# Designing a minibinder against 3-oxoacyl-ACP reductase

The binder covers a largely hydrophobic surface of bacterial 3-oxoacyl-ACP reductase: an exposed β-strand, flanked by helices and rimmed with basic side chains. The binder's fourth strand pairs with that strand, its second and third strands face one flank, and its helix lies along the other.

Target sequence: MKLASKTAIVTGAARGIGFGIAQVLAREGARVIIADRDAHGEAAAASLRESGAQALFISCNIAEKTQVEALFSQAEEAFGPVDILVNNAGINRDAMLHKLTEADWDTVIDVNLKGTFLCMQQAAIRMRERGAGRIINIASASWLGNVGQTNYSASKAGVVGMTKTACRELAKKVSR

Starting binder, 71 residues: MSRVIELEPGYVARVLRQDEEGLSLLAIEAIVPGENGKEAKFEALFRGNADDPETIDLARMIMREMKRHMQ

The two are predicted to dock like this:
Amino acid sequence: MKLASKTAIVTGAARGIGFGIAQVLAREGARVIIADRDAHGEAAAASLRESGAQALFISCNIAEKTQVEALFSQAEEAFGPVDILVNNAGINRDAMLHKLTEADWDTVIDVNLKGTFLCMQQAAIRMRERGAGRIINIASASWLGNVGQTNYSASKAGVVGMTKTACRELAKKVSR
Amino acid sequence: MSRVIELEPGYVARVLRQDEEGLSLLAIEAIVPGENGKEAKFEALFRGNADDPETIDLARMIMREMKRHMQ
């Protein structure tokens, strides 16, 4: 198994693409944390355990700093140091530019951009100390611009920018 | 031109940046003709060493799952 002895956190993993990624990592031997604010995450984690994997659900709203801190602490208590972070959580609040409300803008930025930052920060702190780790940020081509997605596009373009900067910062401390 | 690593036929990891210590930012791209010749494209952005087989294996795993969800 290619990921034996590795611990992975996958955000937005209660369903959809996030759960699929969690399932693939678990099938390759990773110990997987399903991180999601949706309580369905417990059924998702149980499904992985039924297939023979080590998996745990941790309820987490990634837009909330203290909840992200608790996510990483609890993951480490359960499975040891976090080796892989997959930032998949994201939401859409689509509207044409002239109709997009500030509330829907803020909501998408808080989850897609701030939430990715908060998880990246917790991962980076730990990975710098160990000199190892991988961060995968799920971005979509819509950061190049789709009709009705000004907020989503902005958040994913921001994720690209953050990933580039984090790569430079971690280069000296995280070789693996 | 960016360095390109084939993950599977029609799917690549493009090395967007690689520093002097080998650390890379990779984008996973699908170059799959759709109906009427359109390409499907999706991205995952990786921080990892593009010369490390484990990085490429992880990219391939995630690409395969994202591909399945596009079907």

All structures here are models, and every effect on binding is computed from them, not measured. Each round mutates the current lead, which is initially the starting binder.

## Round 1: L25→R and E65→D

Against the current lead, L25→R with E65→D is predicted to give a far poorer binder. In the lead, strand residue L25 touches target T163 and K164, while helix residue E65 lies against target G20, I21 and V24. The variant cannot be placed reliably. Burying arginine or shortening glutamate could each be costly, but their effects cannot be separated. Neither is kept.

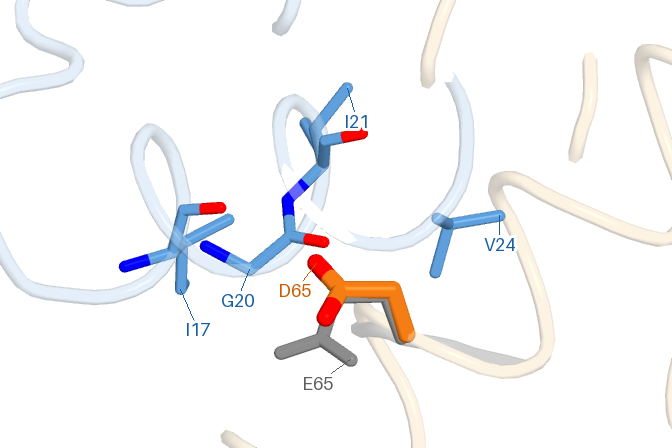
E65→D beside target I17, G20, I21 and V24, with the old side chain gray, the new one orange and target residues blue. Each close-up shows one of several predicted models, with close polar atoms joined by dashes; the text goes by what most predictions agree on, which may be fewer bonds.

## Round 2: R17→W

Carrying R17→W, the binder is expected to bind about as well as the current lead. On the second strand, R17 sits against the like-charged target R168. Tryptophan removes that pairing and also reaches target C167 and A171, while binder L58 loses target I136. The attractive chemistry brings no clear gain, so R17 stays.

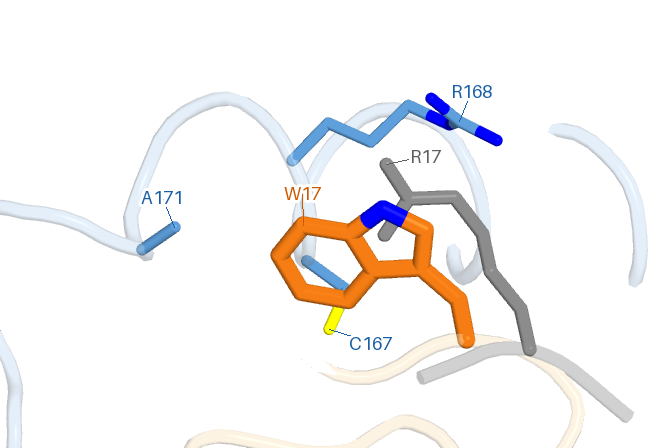
R17→W beside target C167, R168 and A171.

## Round 3: L25→I

Introducing L25→I leaves predicted affinity essentially unchanged. Isoleucine retains leucine's contacts with target T163 and K164 and adds C167. The two hydrophobic isomers apparently suit this target helix equally well, and the lead keeps leucine.

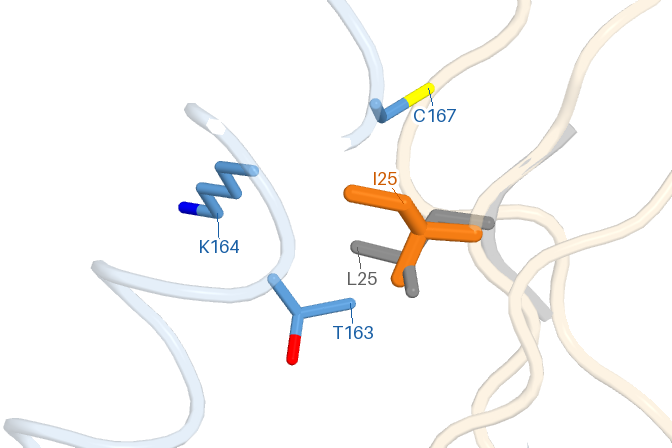
L25→I beside target T163, K164 and C167.

## Round 4: D52→W and E54→N

Together, D52→W and E54→N are predicted to make a poorer binder than the current lead. Binder loop residue D52 forms salt bridges with target R134 and R176, and helix residue E54 with target K6 and R134. Removing both acids plausibly weakens attraction to this basic rim, though the variant's placement is too uncertain to tell. Both mutations are dropped.

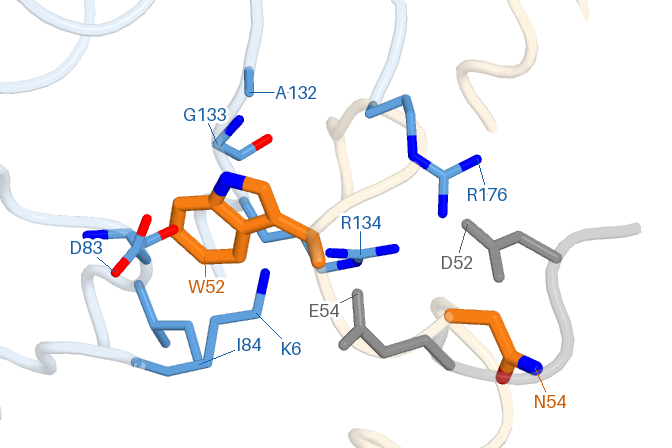
D52→W and E54→N, laid onto the earlier design's pose, near target K6, D83, I84, A132, G133, R134 and R176.

## Round 5: L25→F and E54→W

With L25→F and E54→W, the binder is expected to perform much like the current lead. F25 keeps leucine's contacts and adds target C167. W54 gives up its salt bridges to rest against target L3 and K6, and binder R47 loses a hydrogen bond to target G133. New packing may offset the polar losses. Neither mutation is retained.

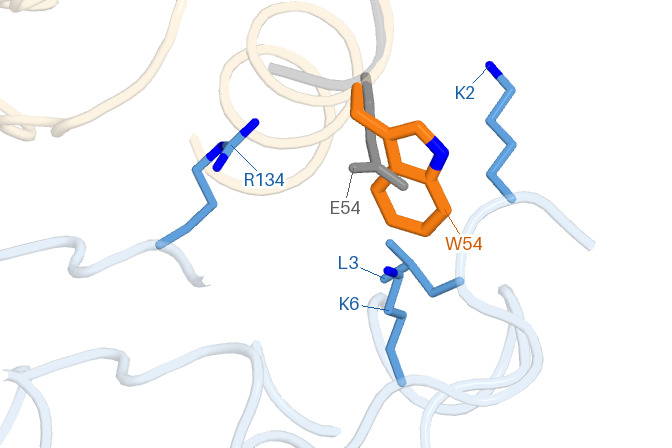
E54→W beside target K2, L3, K6 and R134.

## Round 6: E43→Y

Introducing E43→Y leaves computed affinity about where it was. On the pairing strand, E43 touches and hydrogen-bonds to target W143. Tyrosine loses both interactions but preserves the backbone hydrogen bond to target A139, suggesting that the glutamate side chain offers little net benefit. The lead stands.

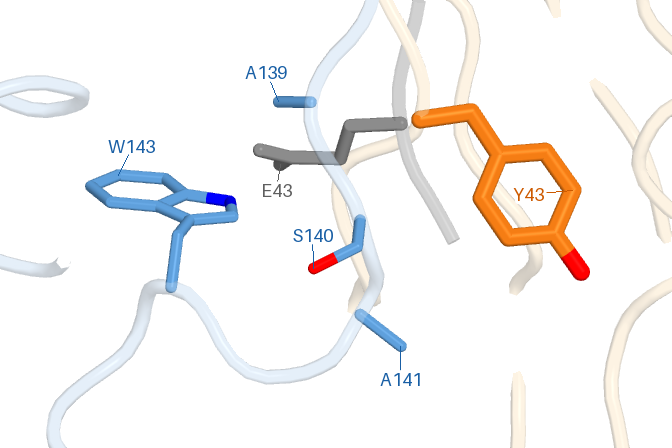
E43→Y beside target A139, S140, A141 and W143.

## Round 7: E43→L

Against the current lead, E43→L is predicted to give a better binder. Like tyrosine, leucine keeps the backbone bond to target A139 and loses W143, so contacts do not explain the difference. Perhaps a compact nonpolar group is easier to shield from water than glutamate and easier to fit than tyrosine. L43 is carried forward.

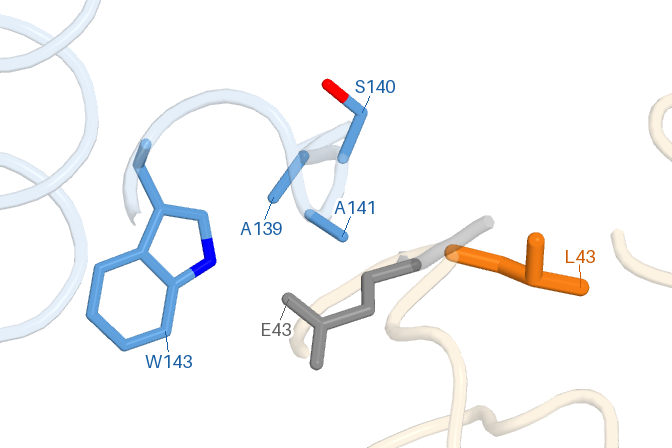
E43→L beside target A139, S140, A141 and W143.

## Round 8: R17→W

Carrying R17→W alongside L43, the binder is expected to roughly match the current lead. Here R17 has no consistent partner, whereas tryptophan again covers target C167, R168 and A171. More contact does not guarantee improvement, and the mutation is set aside.

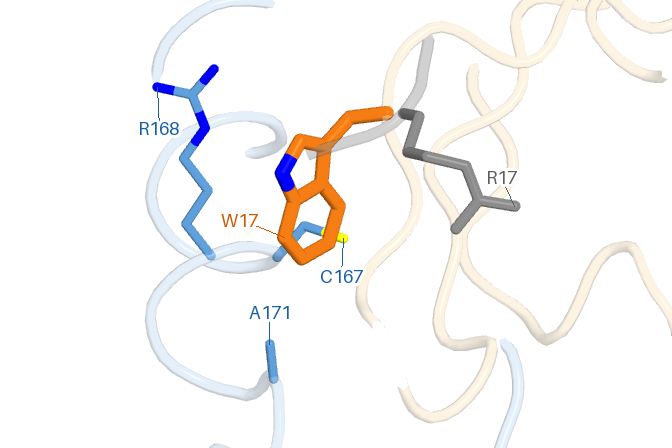
R17→W with target C167, R168 and A171.

## Round 9: R47→I

Introducing R47→I greatly increases predicted affinity. On the pairing strand, R47 shares a backbone hydrogen bond with target I135 and touches target C167 and L170. Isoleucine keeps that bond and nestles among target I135, T163, A166 and C167. This mostly nonpolar pocket probably prefers a branched, strand-favoring hydrocarbon to a long, charged side chain. I47 joins the lead.

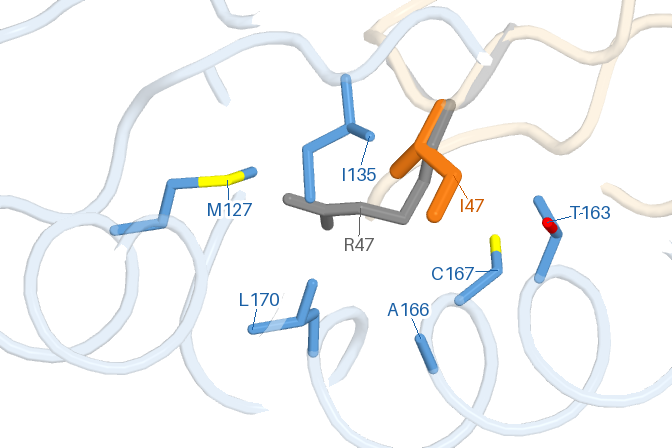
R47→I among target M127, I135, T163, A166, C167 and L170.

## Round 10: I62→F

Against the current lead, I62→F is predicted to weaken binding. From the binder helix, I62 meets target I21 and I136. Phenylalanine adds target V86 and I138, but binder F46, E54 and L58 lose packing against target R134, K6 and I136, respectively. The ring may be bulky enough to displace its neighbors. I62 stays.

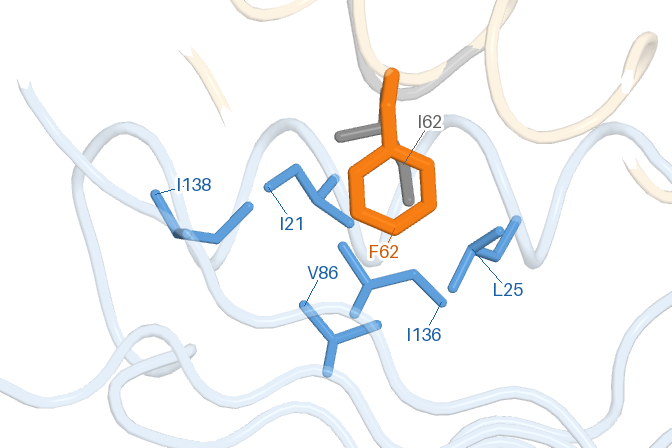
I62→F among target I21, L25, V86, I136 and I138.

## Round 11: L58→A

Carrying L58→A, the binder is expected to be weaker than the current lead. Helix residue L58 fits against target I84, R134 and I136. Alanine makes no lasting contact, and binder M61 also loses target V24. Truncation probably leaves a hydrophobic gap, so leucine remains.

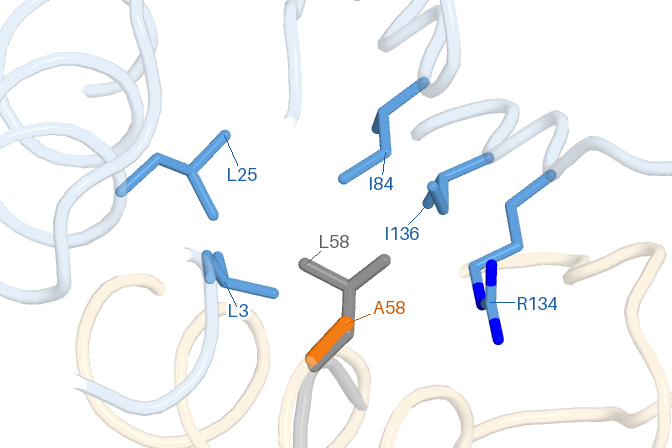
L58→A among target L3, L25, I84, R134 and I136.

## Round 12: L23→P and F42→I

Introducing L23→P and F42→I leaves modelled affinity about the same. On the third strand, position 23 trades target L170 and V174 for C167, A171 and K172. On the fourth, F42 contacts target A139 and K156, whereas I42 only grazes A139 and S140. Binder Q18 gains a hydrogen bond to target K164's backbone. These shifts seem to cancel, and neither mutation is kept.

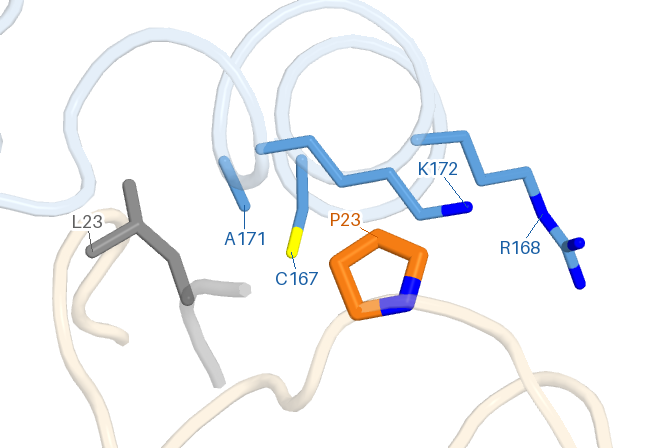
L23→P, with the old binder laid onto the new pose, beside target C167, R168, A171 and K172.

## Round 13: I47→T and D57→Y

Together, I47→T and D57→Y are predicted to leave a poorer binder than the current lead. T47 hydrogen-bonds to target I135's backbone but loses isoleucine's pocket contacts. On the helix, Y57 still touches target K2 but exchanges that salt bridge for a hydrogen bond to target E28. Lost pocket packing would agree with round 9, although either mutation could be responsible. Both are discarded.

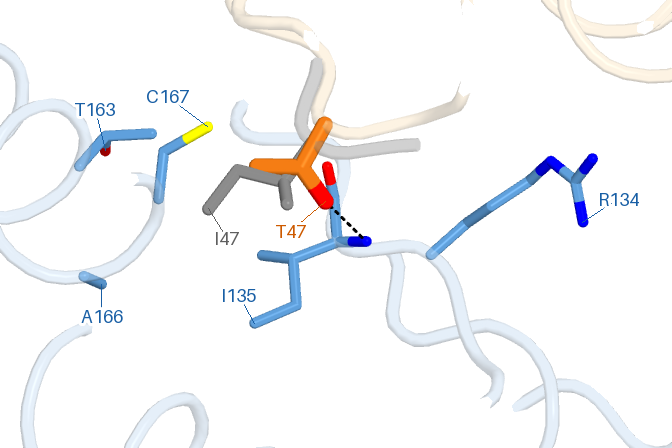
I47→T beside target R134, I135, T163, A166 and C167.

## Round 14: E54→Q

With E54→Q, the binder is expected to be about as strong as the current lead. Salt bridges to target K6 and R134 give way to hydrogen bonds with target R134 and the K2 backbone. This charge therefore looks dispensable while binder D52 is present. The lead is unchanged.

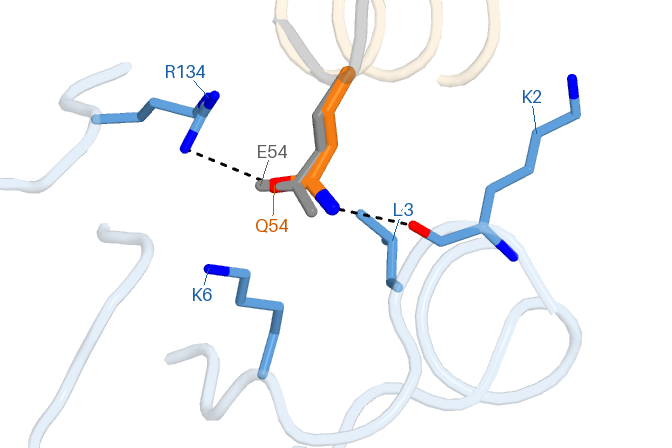
E54→Q beside target K2, L3, K6 and R134.

## Round 15: R17→W

Introducing R17→W alongside L43 and I47 increases predicted affinity. Tryptophan removes the positive charge beside target R168 and covers target C167, R168 and A171, while binder L23 gains C167. Its own contacts match rounds 2 and 8, so they cannot explain the different outcome. Possibly binder I47, which also touches target C167, now completes a shared hydrophobic patch. W17 is carried forward.

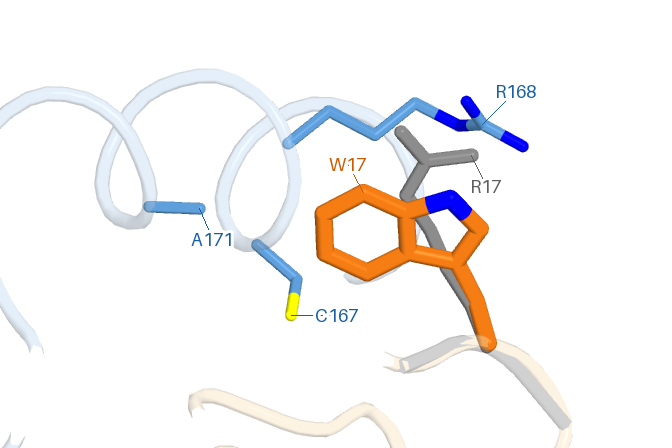
R17→W near target C167, R168 and A171.

## Round 16: A44→V and E65→N

Against the current lead, A44→V with E65→N is predicted to make little difference. Strand residue 44 touches target I138 either way. N65 retains target G20 and I21, loses V24 and hydrogen-bonds to target I17's backbone. New contacts elsewhere with target W143 and L144 bring no evident benefit, and neither mutation is adopted.

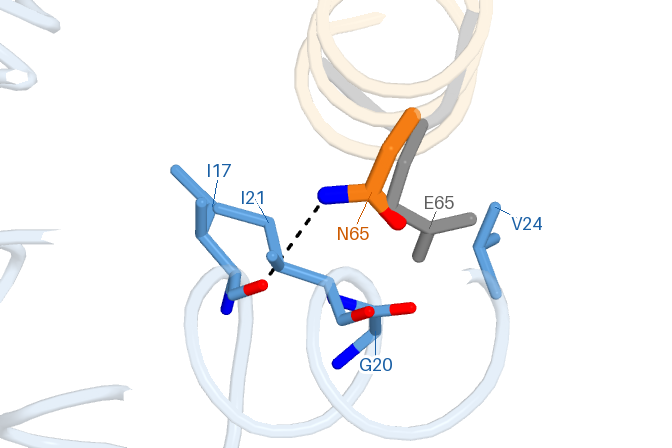
E65→N beside target I17, G20, I21 and V24.

## Round 17: F42→L and F46→A

Carrying F42→L and F46→A, the binder is expected to be stronger than the current lead. L42 keeps target A139 but loses W143 and K156. F46 lies against target R134 and I136, whereas alanine merely brushes I135 and I136. Meanwhile, binder D19 gains a hydrogen bond to target K172's backbone, and binder L25 and I62 reach target T163 and V86, respectively. A slimmer pairing strand may seat better, though neither mutation can be credited alone. Both are kept.

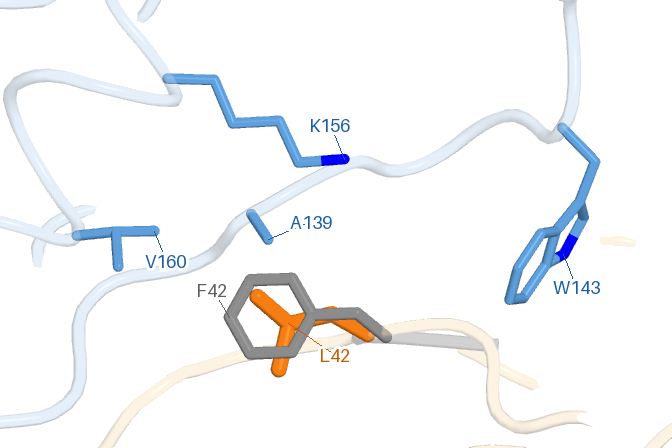
F42→L beside target A139, W143, K156 and V160.

## What this target wants from a binder

The best design combines R17→W, F42→L, E43→L, F46→A and R47→I, and is predicted to bind far better than the start.

Final sequence: MSRVIELEPGYVARVLWQDEEGLSLLAIEAIVPGENGKEAKLLALAIGNADDPETIDLARMIMREMKRHMQ

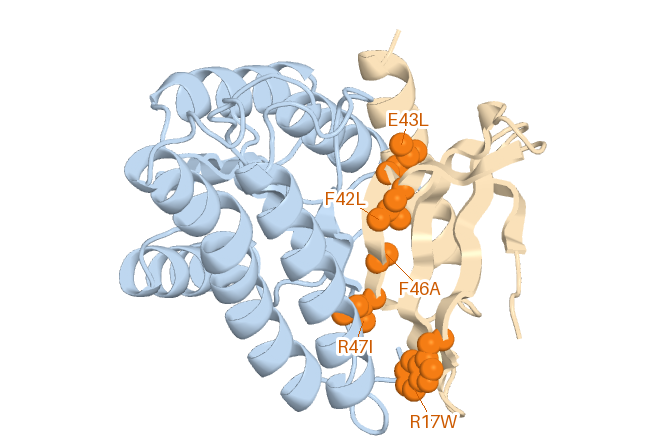
The final complex, with the target pale blue, the binder pale orange and side chains that differ from the start as orange spheres.

The predictions favor a strand whose residues 43, 45 and 47 pair by backbone with target A139, N137 and I135. Aliphatic side chains suit it, especially isoleucine at 47 and also leucine at 43. Beside it, binder position 25 accepts several hydrophobic residues, and tryptophan at 17 helps only in the background containing I47.

On the binder helix, the predictions favor leucine over alanine at 58 and isoleucine over phenylalanine at 62. Binder D52, E54 and D57 complement the basic rim, although position 54 tolerates neutral replacements.

The models argue against arginine in the pocket at 47 and against retaining both phenylalanines at 42 and 46. They also disfavor three pairs whose members were not tested alone: R25 with D65, W52 with N54, and T47 with Y57. Overall, they favor side chains sized to the local surface over simply adding contacts.